# Surface recognition by a three-helix minibinder on a DUF427 domain protein

The surface covered by the binder is a mixed one, built from strands and the loops beside them. It offers a greasy patch of leucine, proline and valine, a group of aromatic residues with a lysine close by, and a rim rich in charged and polar side chains. It belongs to the DUF427 domain-containing protein from Tepidicaulis, and the binder is a 68-residue minibinder with three helices. Each sequence change was judged by the interface score of a structure prediction model, so structures and outcomes alike were computed, not measured. Whether any of these designs binds in reality is unknown.

Target sequence: MATPAPISFTPYKGKVTVRHGGEVLAASTNALVLHETGLPDVFYIPRADVAMDLFTRSDRVTHCPKKGDAAHWHAAAGDTQIENAAWSYETPIAQAEPIREYFAFYPNKTEIEAE

Starting design: QLFKSKDPEANRLGRELYRTVKRAIRRARGADRREARRLLRVLKEAIRGKDMEVLARLYVAIRRVAAR

Structure prediction before any mutation:
Amino acid sequence: MATPAPISFTPYKGKVTVRHGGEVLAASTNALVLHETGLPDVFYIPRADVAMDLFTRSDRVTHCPKKGDAAHWHAAAGDTQIENAAWSYETPIAQAEPIREYFAFYPNKTEIEAE
Amino acid sequence: QLFKSKDPEANRLGRELYRTVKRAIRRARGADRREARRLLRVLKEAIRGKDMEVLARLYVAIRRVAAR
């Protein structure tokens, strides 16, 4: 029986590391994988495993009909800033409660490695 | 037009992915072409719905199918 819900989350059993230019932005063995039929998976990383001292809150907000409004974050990488490198749901709708305050990263702006 | 978001990053990423998936459709055959066409449909919905998360998820999938 396939999952009938529009989204679901499962623990990733390996390590996820997120980098930019050699800088480690996050590293976790406690990531959740977002599953949604017909769409690629996403890693969500618990806030505790993110190098939060490298991040500042952005003014950018985006909306997902299934999860709510996503806050965005700039990342410092050496002498540069990666604008809007990550997003998080600070006040998710009920079905996205498992990823409240978790970080996901834009794969066009960061190097995401899963092992 | 399709890329009407007030968010310039969403428009830029959406345009990049649109070009990439259209190229993939022209080059691919069989199941790869069917997947590329499916991804184009999902992309159009994400652009219209301004769903940046789906755009980010599509980045990996579209580039992968285009590399085949």

In the starting model, the binder's D7 and E9 formed salt bridges with the target's R60, and E9 also reached K109 and N84. From helix 2, R38 hydrogen-bonded to the backbone of the target's G38. Helix 3 supplied most of the remaining contacts. Its E53 paired with the target's K67 and hydrogen-bonded to Y44 and Y89, A56 lay against W87 and Y106, R57 reached E36 and the L39-P40 stretch, and Y59 and V60 met P107. Each trial below changed the working design, meaning the best one so far.

1. Trial 1 made the edit R57Q, in helix 3. The new version outperformed the starting design in silico and became the working design. The arginine had formed a salt bridge with the target's E36 while sitting close to the like-charged K67. Glutamine gave up both interactions, yet its side chain kept the hydrogen bond to the backbone of the target's P40 and the contact with L39 and V42. Relief from the repulsion by K67 may have outweighed the lost salt bridge.

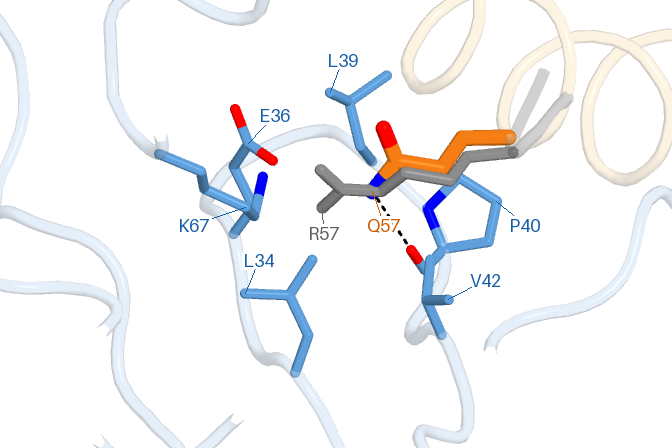
Close-up of R57Q, with the old side chain in gray, the new one in orange and the target's L34, E36, L39, P40, V42 and K67 in blue. In every panel, a dashed line is a polar contact in that particular model; a bond that most other predictions lack is treated as absent in the text.

2. Trial 2 combined E9Q in helix 1 with R38G in helix 2. The pair ranked far lower by the score, and the working design was kept. E9 had held salt bridges with the target's R60 and K109, and R38 had bonded to the backbone of the target's G38. The model could not place the new interface with confidence, so no new contacts can be read. Q9 has no charge to offer the two basic residues, and G38 of the binder has no side chain at all; either loss, or both, could have mattered.

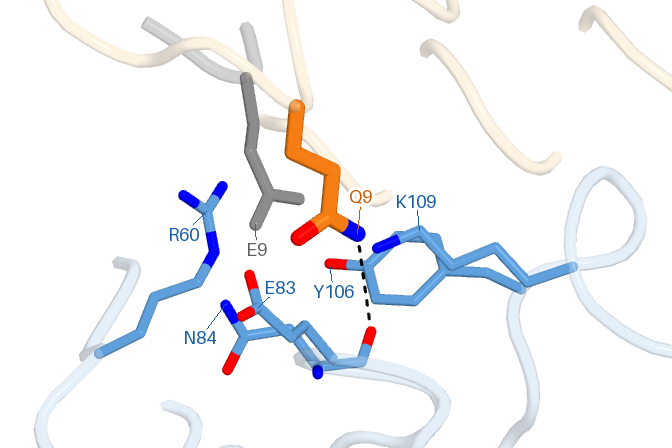
Close-up of E9Q, with the target's R60, E83, N84, Y106 and K109.

3. Trial 3 tested K50G, in the loop between helices 2 and 3. Predicted affinity fell, and the edit was not carried forward. Neither the lysine nor the glycine had a lasting contact with the target, so the effect was indirect. Elsewhere, E9 lost its hydrogen bond to the target's N84 and its packing against R60, and M52 also came away from R60. Glycine is the most flexible residue, and a looser loop may have disturbed how the helices were held.

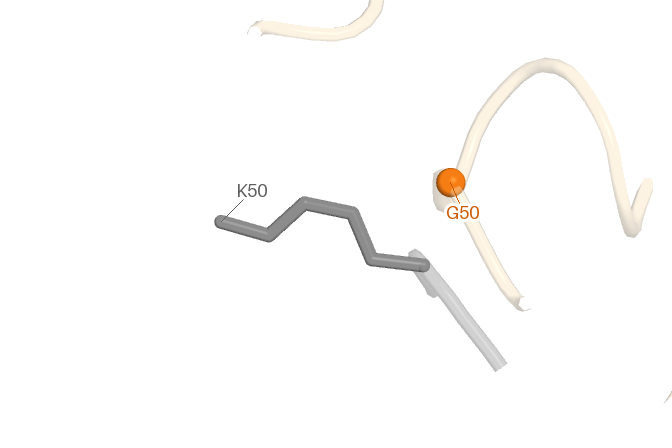
Close-up of K50G, where no target residue is close enough to be drawn.

4. Trial 4 joined A10G in helix 1 to Q57R in helix 3, the latter restoring the original arginine. The result was level with the working design, which therefore stayed in place. Position 10 only grazed the target's R60 before and after. R57 recovered the salt bridge with the target's E36 and touched L34 and P40, but it again faced K67, and contacts made by M52 and A56 were lost. The returning attraction and repulsion may roughly have cancelled, though A10G could have hidden a small effect.

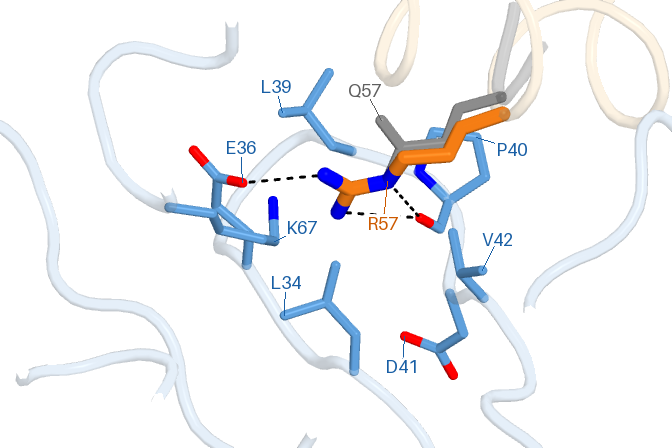
Close-up of Q57R, with the target's L34, E36, L39, P40, D41, V42 and K67.

5. Trial 5 changed two neighbors in helix 3, Y59R and V60L. In silico the double edit underperformed by a wide margin, and it was dropped. Y59 had rested on the target's P107 and N108, and V60 on P40 and P107. No trustworthy arrangement was predicted for the replacements. Exchanging an aromatic ring for a charged, flexible chain beside a proline may have hurt, but the trial cannot separate that from the effect of the larger residue at 60.

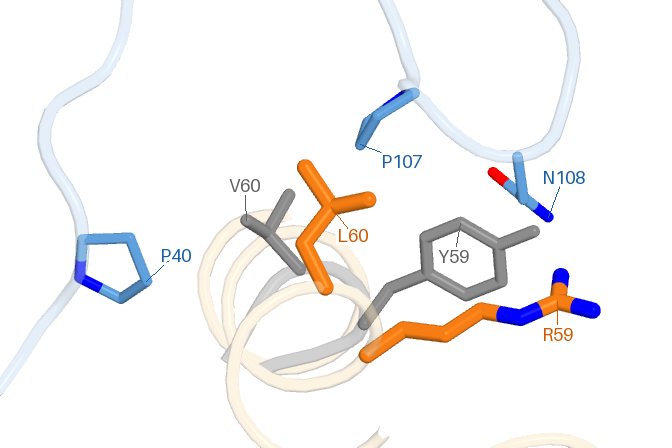
Close-up of Y59R and V60L, with the target's P40, P107 and N108.

6. Trial 6 paired E53S with A56R, both in helix 3. The modelled interaction got weaker, so the working design did not change. E53 had formed a salt bridge with the target's K67 and hydrogen bonds to Y44 and Y89; S53 merely touched C64. R56 did gain hydrogen bonds to the target's T62, Y89 and Y106 while still lying against W87 and Y106. Those additions did not make up the difference, perhaps because the short, neutral serine left K67 without its partner.

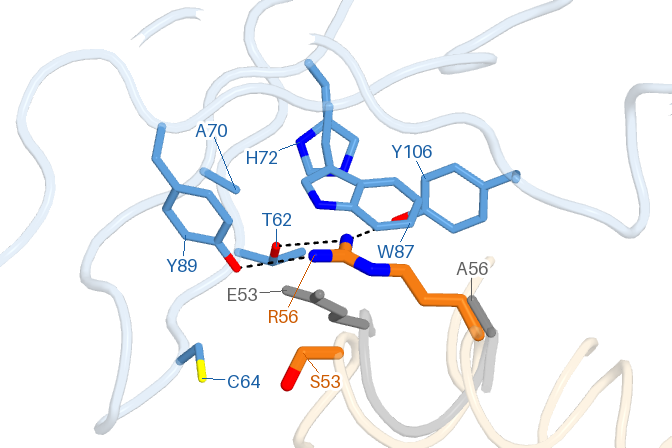
Close-up of E53S and A56R, with the target's T62, C64, A70, H72, W87, Y89 and Y106.

7. Trial 7 brought together Q1N, at the start of the chain, and M52A in helix 3. This version was superior by the score and became the working design. Residue 1 had no lasting contact with the target in either form. M52 had touched the target's R60, T62 and Y106, whereas A52 kept only T62. A gain alongside fewer contacts is not explained by the contacts themselves; one possibility is that the smaller side chain eased crowding there.

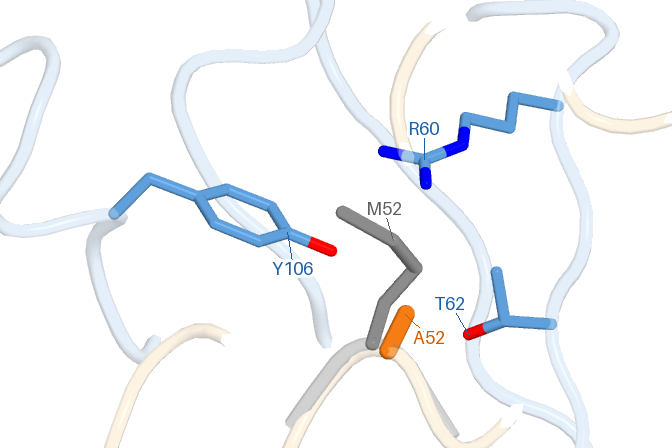
Close-up of M52A, with the target's R60, T62 and Y106.

8. Trial 8 made a single edit, V60W, in helix 3. It ranked lower than the working design and was set aside. V60 had nestled against the target's P40 and P107; the tryptophan met only P107. E53 picked up a contact with the target's Y89, while R38 lost its packing against G38. The large ring system was probably too bulky to keep both prolines in reach.

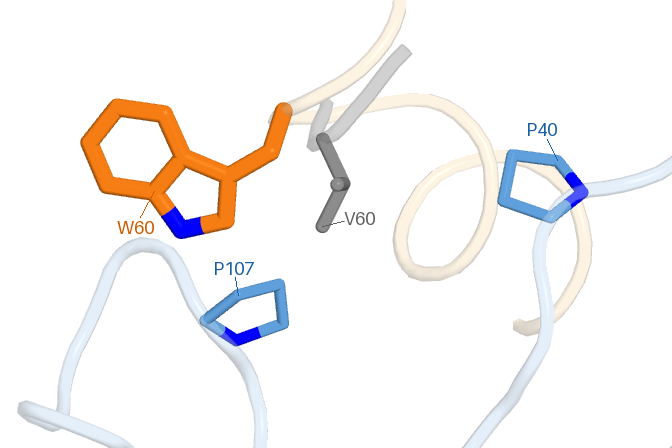
Close-up of V60W, with the target's P40 and P107.

9. Trial 9 combined E9Y in helix 1 with R38G in helix 2. Predicted affinity dropped sharply, and neither edit was retained. The working design had E9 in salt bridges with the target's R60 and K109 and hydrogen-bonded to N84, with R38 bonded to the backbone of G38. Once more, the new side chains had no reliable predicted placement. Tyrosine cannot supply the negative charge that the two basic residues had been matched with, but R38G was also present in trial 2, so the share owed to position 9 remains open.

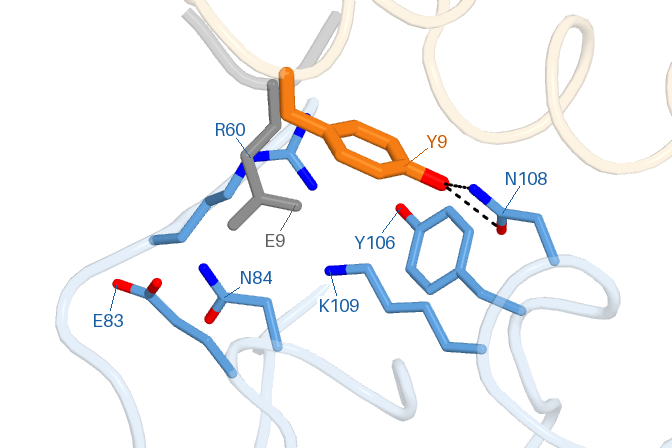
Close-up of E9Y, with the target's R60, E83, N84, Y106, N108 and K109.

10. Trial 10 placed A52F and V54A together in helix 3. The result was far inferior by the score, leaving the working design untouched. F52 still met the target's T62 and A54 still met L39, so the direct contacts say little about so large a fall. The one recorded loss was V60's contact with the target's P40. A bulky ring at 52 may have been hard to accommodate, although the trimmed residue at 54 could equally have contributed.

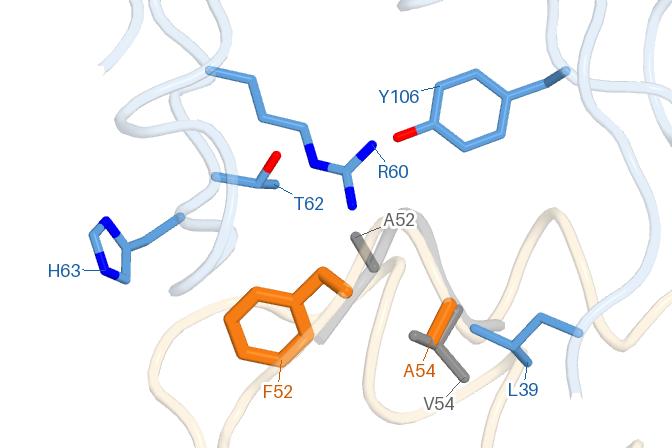
Close-up of A52F and V54A, with the target's L39, R60, T62, H63 and Y106.

11. Trial 11 tried V42L in helix 2 with A52M in helix 3, which returned position 52 to its original residue. The modelled interaction weakened, and the edits went no further. The binder's residue 42 made only marginal contact with the target, at L39 before and at G38 and L39 after. M52 regained the target's Y106 in addition to T62. More contact thus came with a poorer ranking, which would fit a preference for a small residue at 52, if V42L was not to blame.

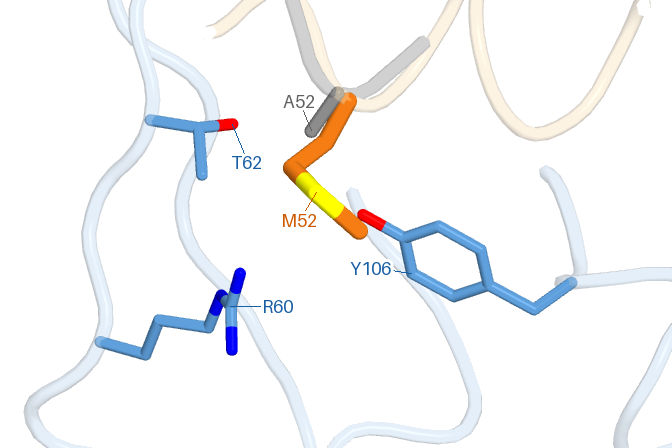
Close-up of A52M, with the target's R60, T62 and Y106.

12. Trial 12 united R38Y in helix 2 and Y59W in helix 3. Against the working design it underperformed in silico, so nothing was carried over. Y38 still lay against the target's G38 but lost the hydrogen bond that R38's side chain had made to its backbone. W59 touched the same target residues as Y59, P107 and N108. The lost hydrogen bond is the clearest change, though the larger ring at 59 may have played a part.

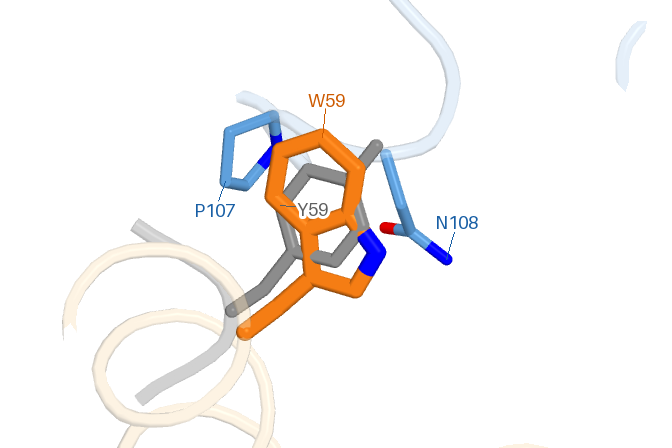
Close-up of Y59W, with the target's P107 and N108.

13. Trial 13 introduced A10L in helix 1 and G49I at the end of helix 2. Predicted affinity rose, and the pair entered the working design. L10 brushed the target's R60 no more closely than A10 had. At 49, where glycine had met nothing, isoleucine now lay against the target's P65, and nearby D51 reached C64. New greasy contact with a proline is a plausible source of the gain, but the two edits were not tested apart.

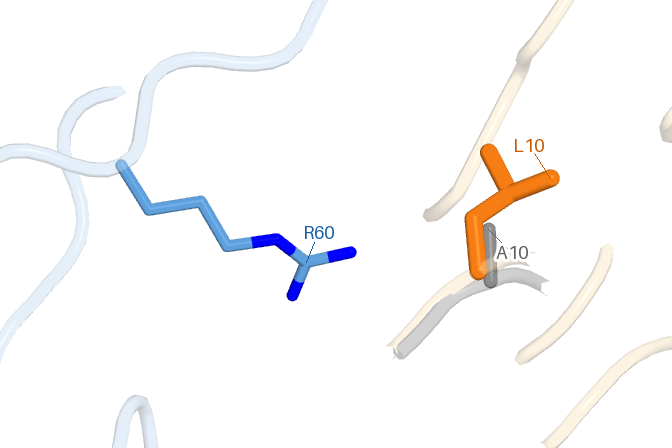
Close-up of A10L, with the target's R60.

14. Trial 14 put in two acids, L13E in helix 1 and A56E in helix 3. The score placed this version far below the working design, which was retained. L13 had only skimmed the target's N108, while A56 had sat against the aromatic W87 and Y106. No dependable pose emerged for either glutamate. A charged side chain in place of a small, greasy one facing those rings may have been costly, but L13E may also have done harm.

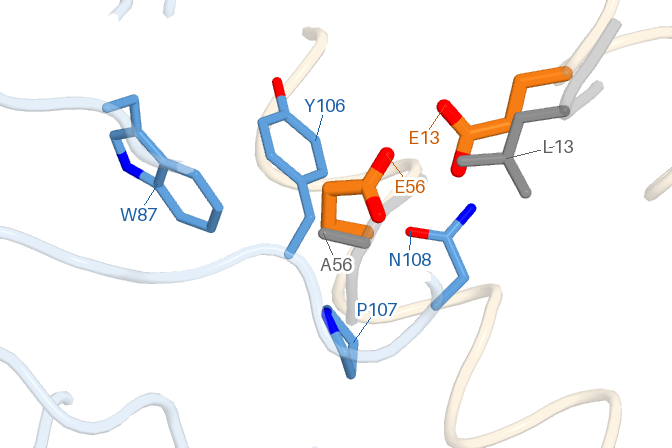
Close-up of L13E and A56E, with the target's W87, Y106, P107 and N108.

15. Trial 15 combined E53V and V60I in helix 3. The modelled interaction became much weaker, and the working design stood. E53 had bonded to the target's Y44, W87 and Y89 and formed a salt bridge with K67; V53 kept only packing against W87. I60 held on to P107 but not P40. Valine can neither hydrogen-bond through its side chain nor balance a lysine's charge, which probably accounts for part of the drop.

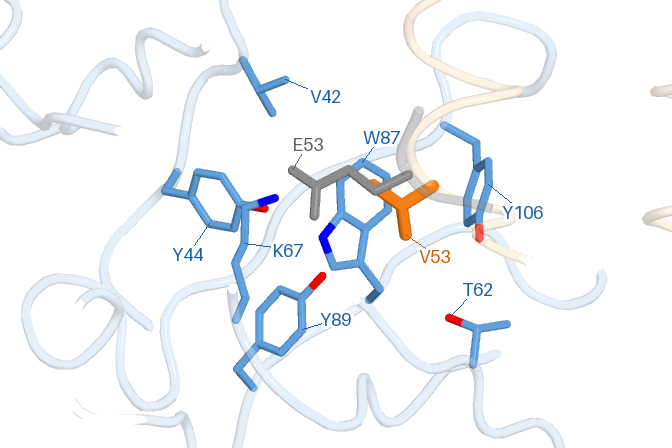
Close-up of E53V, with the target's V42, Y44, T62, K67, W87, Y89 and Y106.

16. Trial 16 replaced two polar residues of helix 3 with greasy ones, E53I and Q57L. It came out inferior by the score and was not adopted. I53 packed against the target's H72, W87 and Y106, and L57 against P40, V42 and P107. In exchange, the salt bridge with K67 and the hydrogen bonds from both positions disappeared, and E9 lost its hydrogen bond to N84. The added greasy contact apparently did not repay the lost polar pairing.

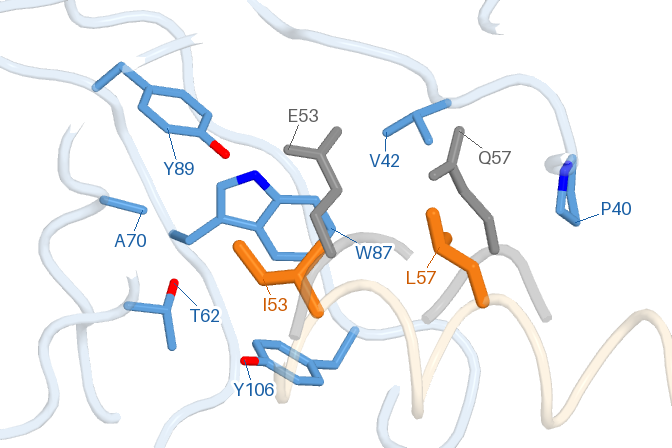
Close-up of E53I and Q57L, with the target's P40, V42, T62, A70, W87, Y89 and Y106.

17. Trial 17 tested L10Y in helix 1 with Y59L in helix 3. Its ranking was far lower, so the working design was left alone. Y10 still only grazed the target's R60, and L59 still touched P107 and N108. I49 lost its contact with the target's P65, while D51 gained one there. Leucine lacks the aromatic ring that Y59 had set beside P107, a possible reason, but the contacts alone do not explain the size of the fall.

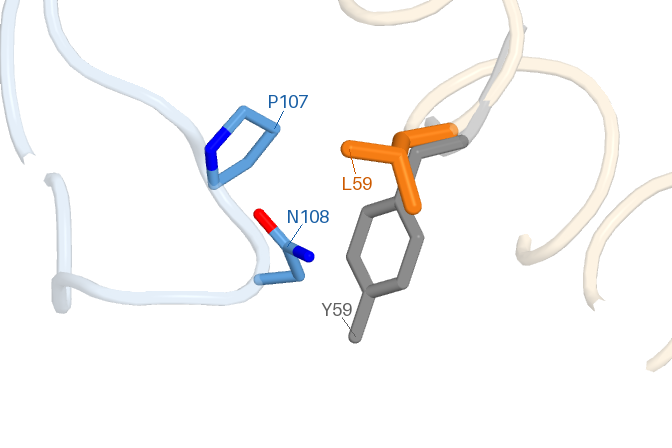
Close-up of Y59L, with the target's P107 and N108.

The best design overall was therefore the one reached in trial 13. It carried Q1N, A10L, G49I, M52A and R57Q, and ranked far higher than the starting design by the score.

Final design: NLFKSKDPELNRLGRELYRTVKRAIRRARGADRREARRLLRVLKEAIRIKDAEVLAQLYVAIRRVAAR

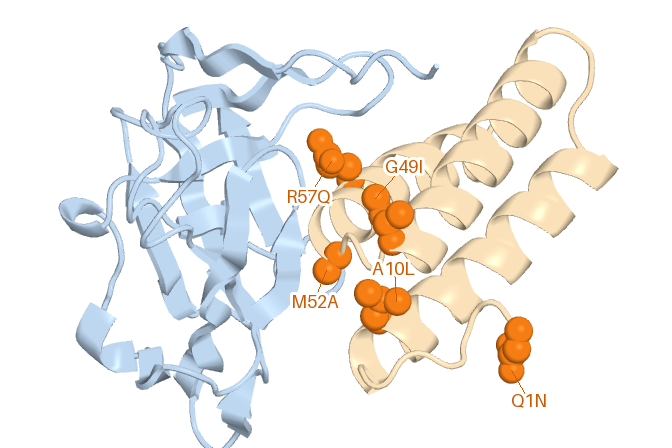
The whole final complex, with the target in pale blue, the binder in pale orange and the side chains that differ from the start as orange spheres.

What this target wants from a binder, as far as the predictions go, is a few well-placed polar partners among small and greasy contacts. They favor an acid at 53, facing the target's K67, Y44, W87 and Y89. Serine, valine and isoleucine there all ranked lower, though always with a second edit. An acid at 9, near R60 and K109, and an arginine at 38, reaching the backbone of the target's G38, also look worth keeping. The evidence is weaker for position 9, because both of its replacements came with R38G.

At 57, glutamine beat arginine when tested alone, but arginine drew level when it returned with A10G, so the preference is modest. Leucine fared worse there in company with E53I.

The predictions favor small residues at 52 and 56, by T62 and by W87 and Y106 respectively. Larger or charged replacements lost ground, again in paired trials. Valine suits 60, between P40 and P107: tryptophan alone was worse, and leucine and isoleucine failed to help in combination. Tyrosine at 59 outlasted arginine, tryptophan and leucine, each tested with a partner. A greasy residue at 49, against P65, is promising but not isolated.

The things to avoid are leaving K67 unpaired, forcing bulk in beside the prolines at 60, and putting glycine at 50, which hurt even without touching the target. Nor is contact a goal in itself: several edits kept or added contacts and still ranked lower.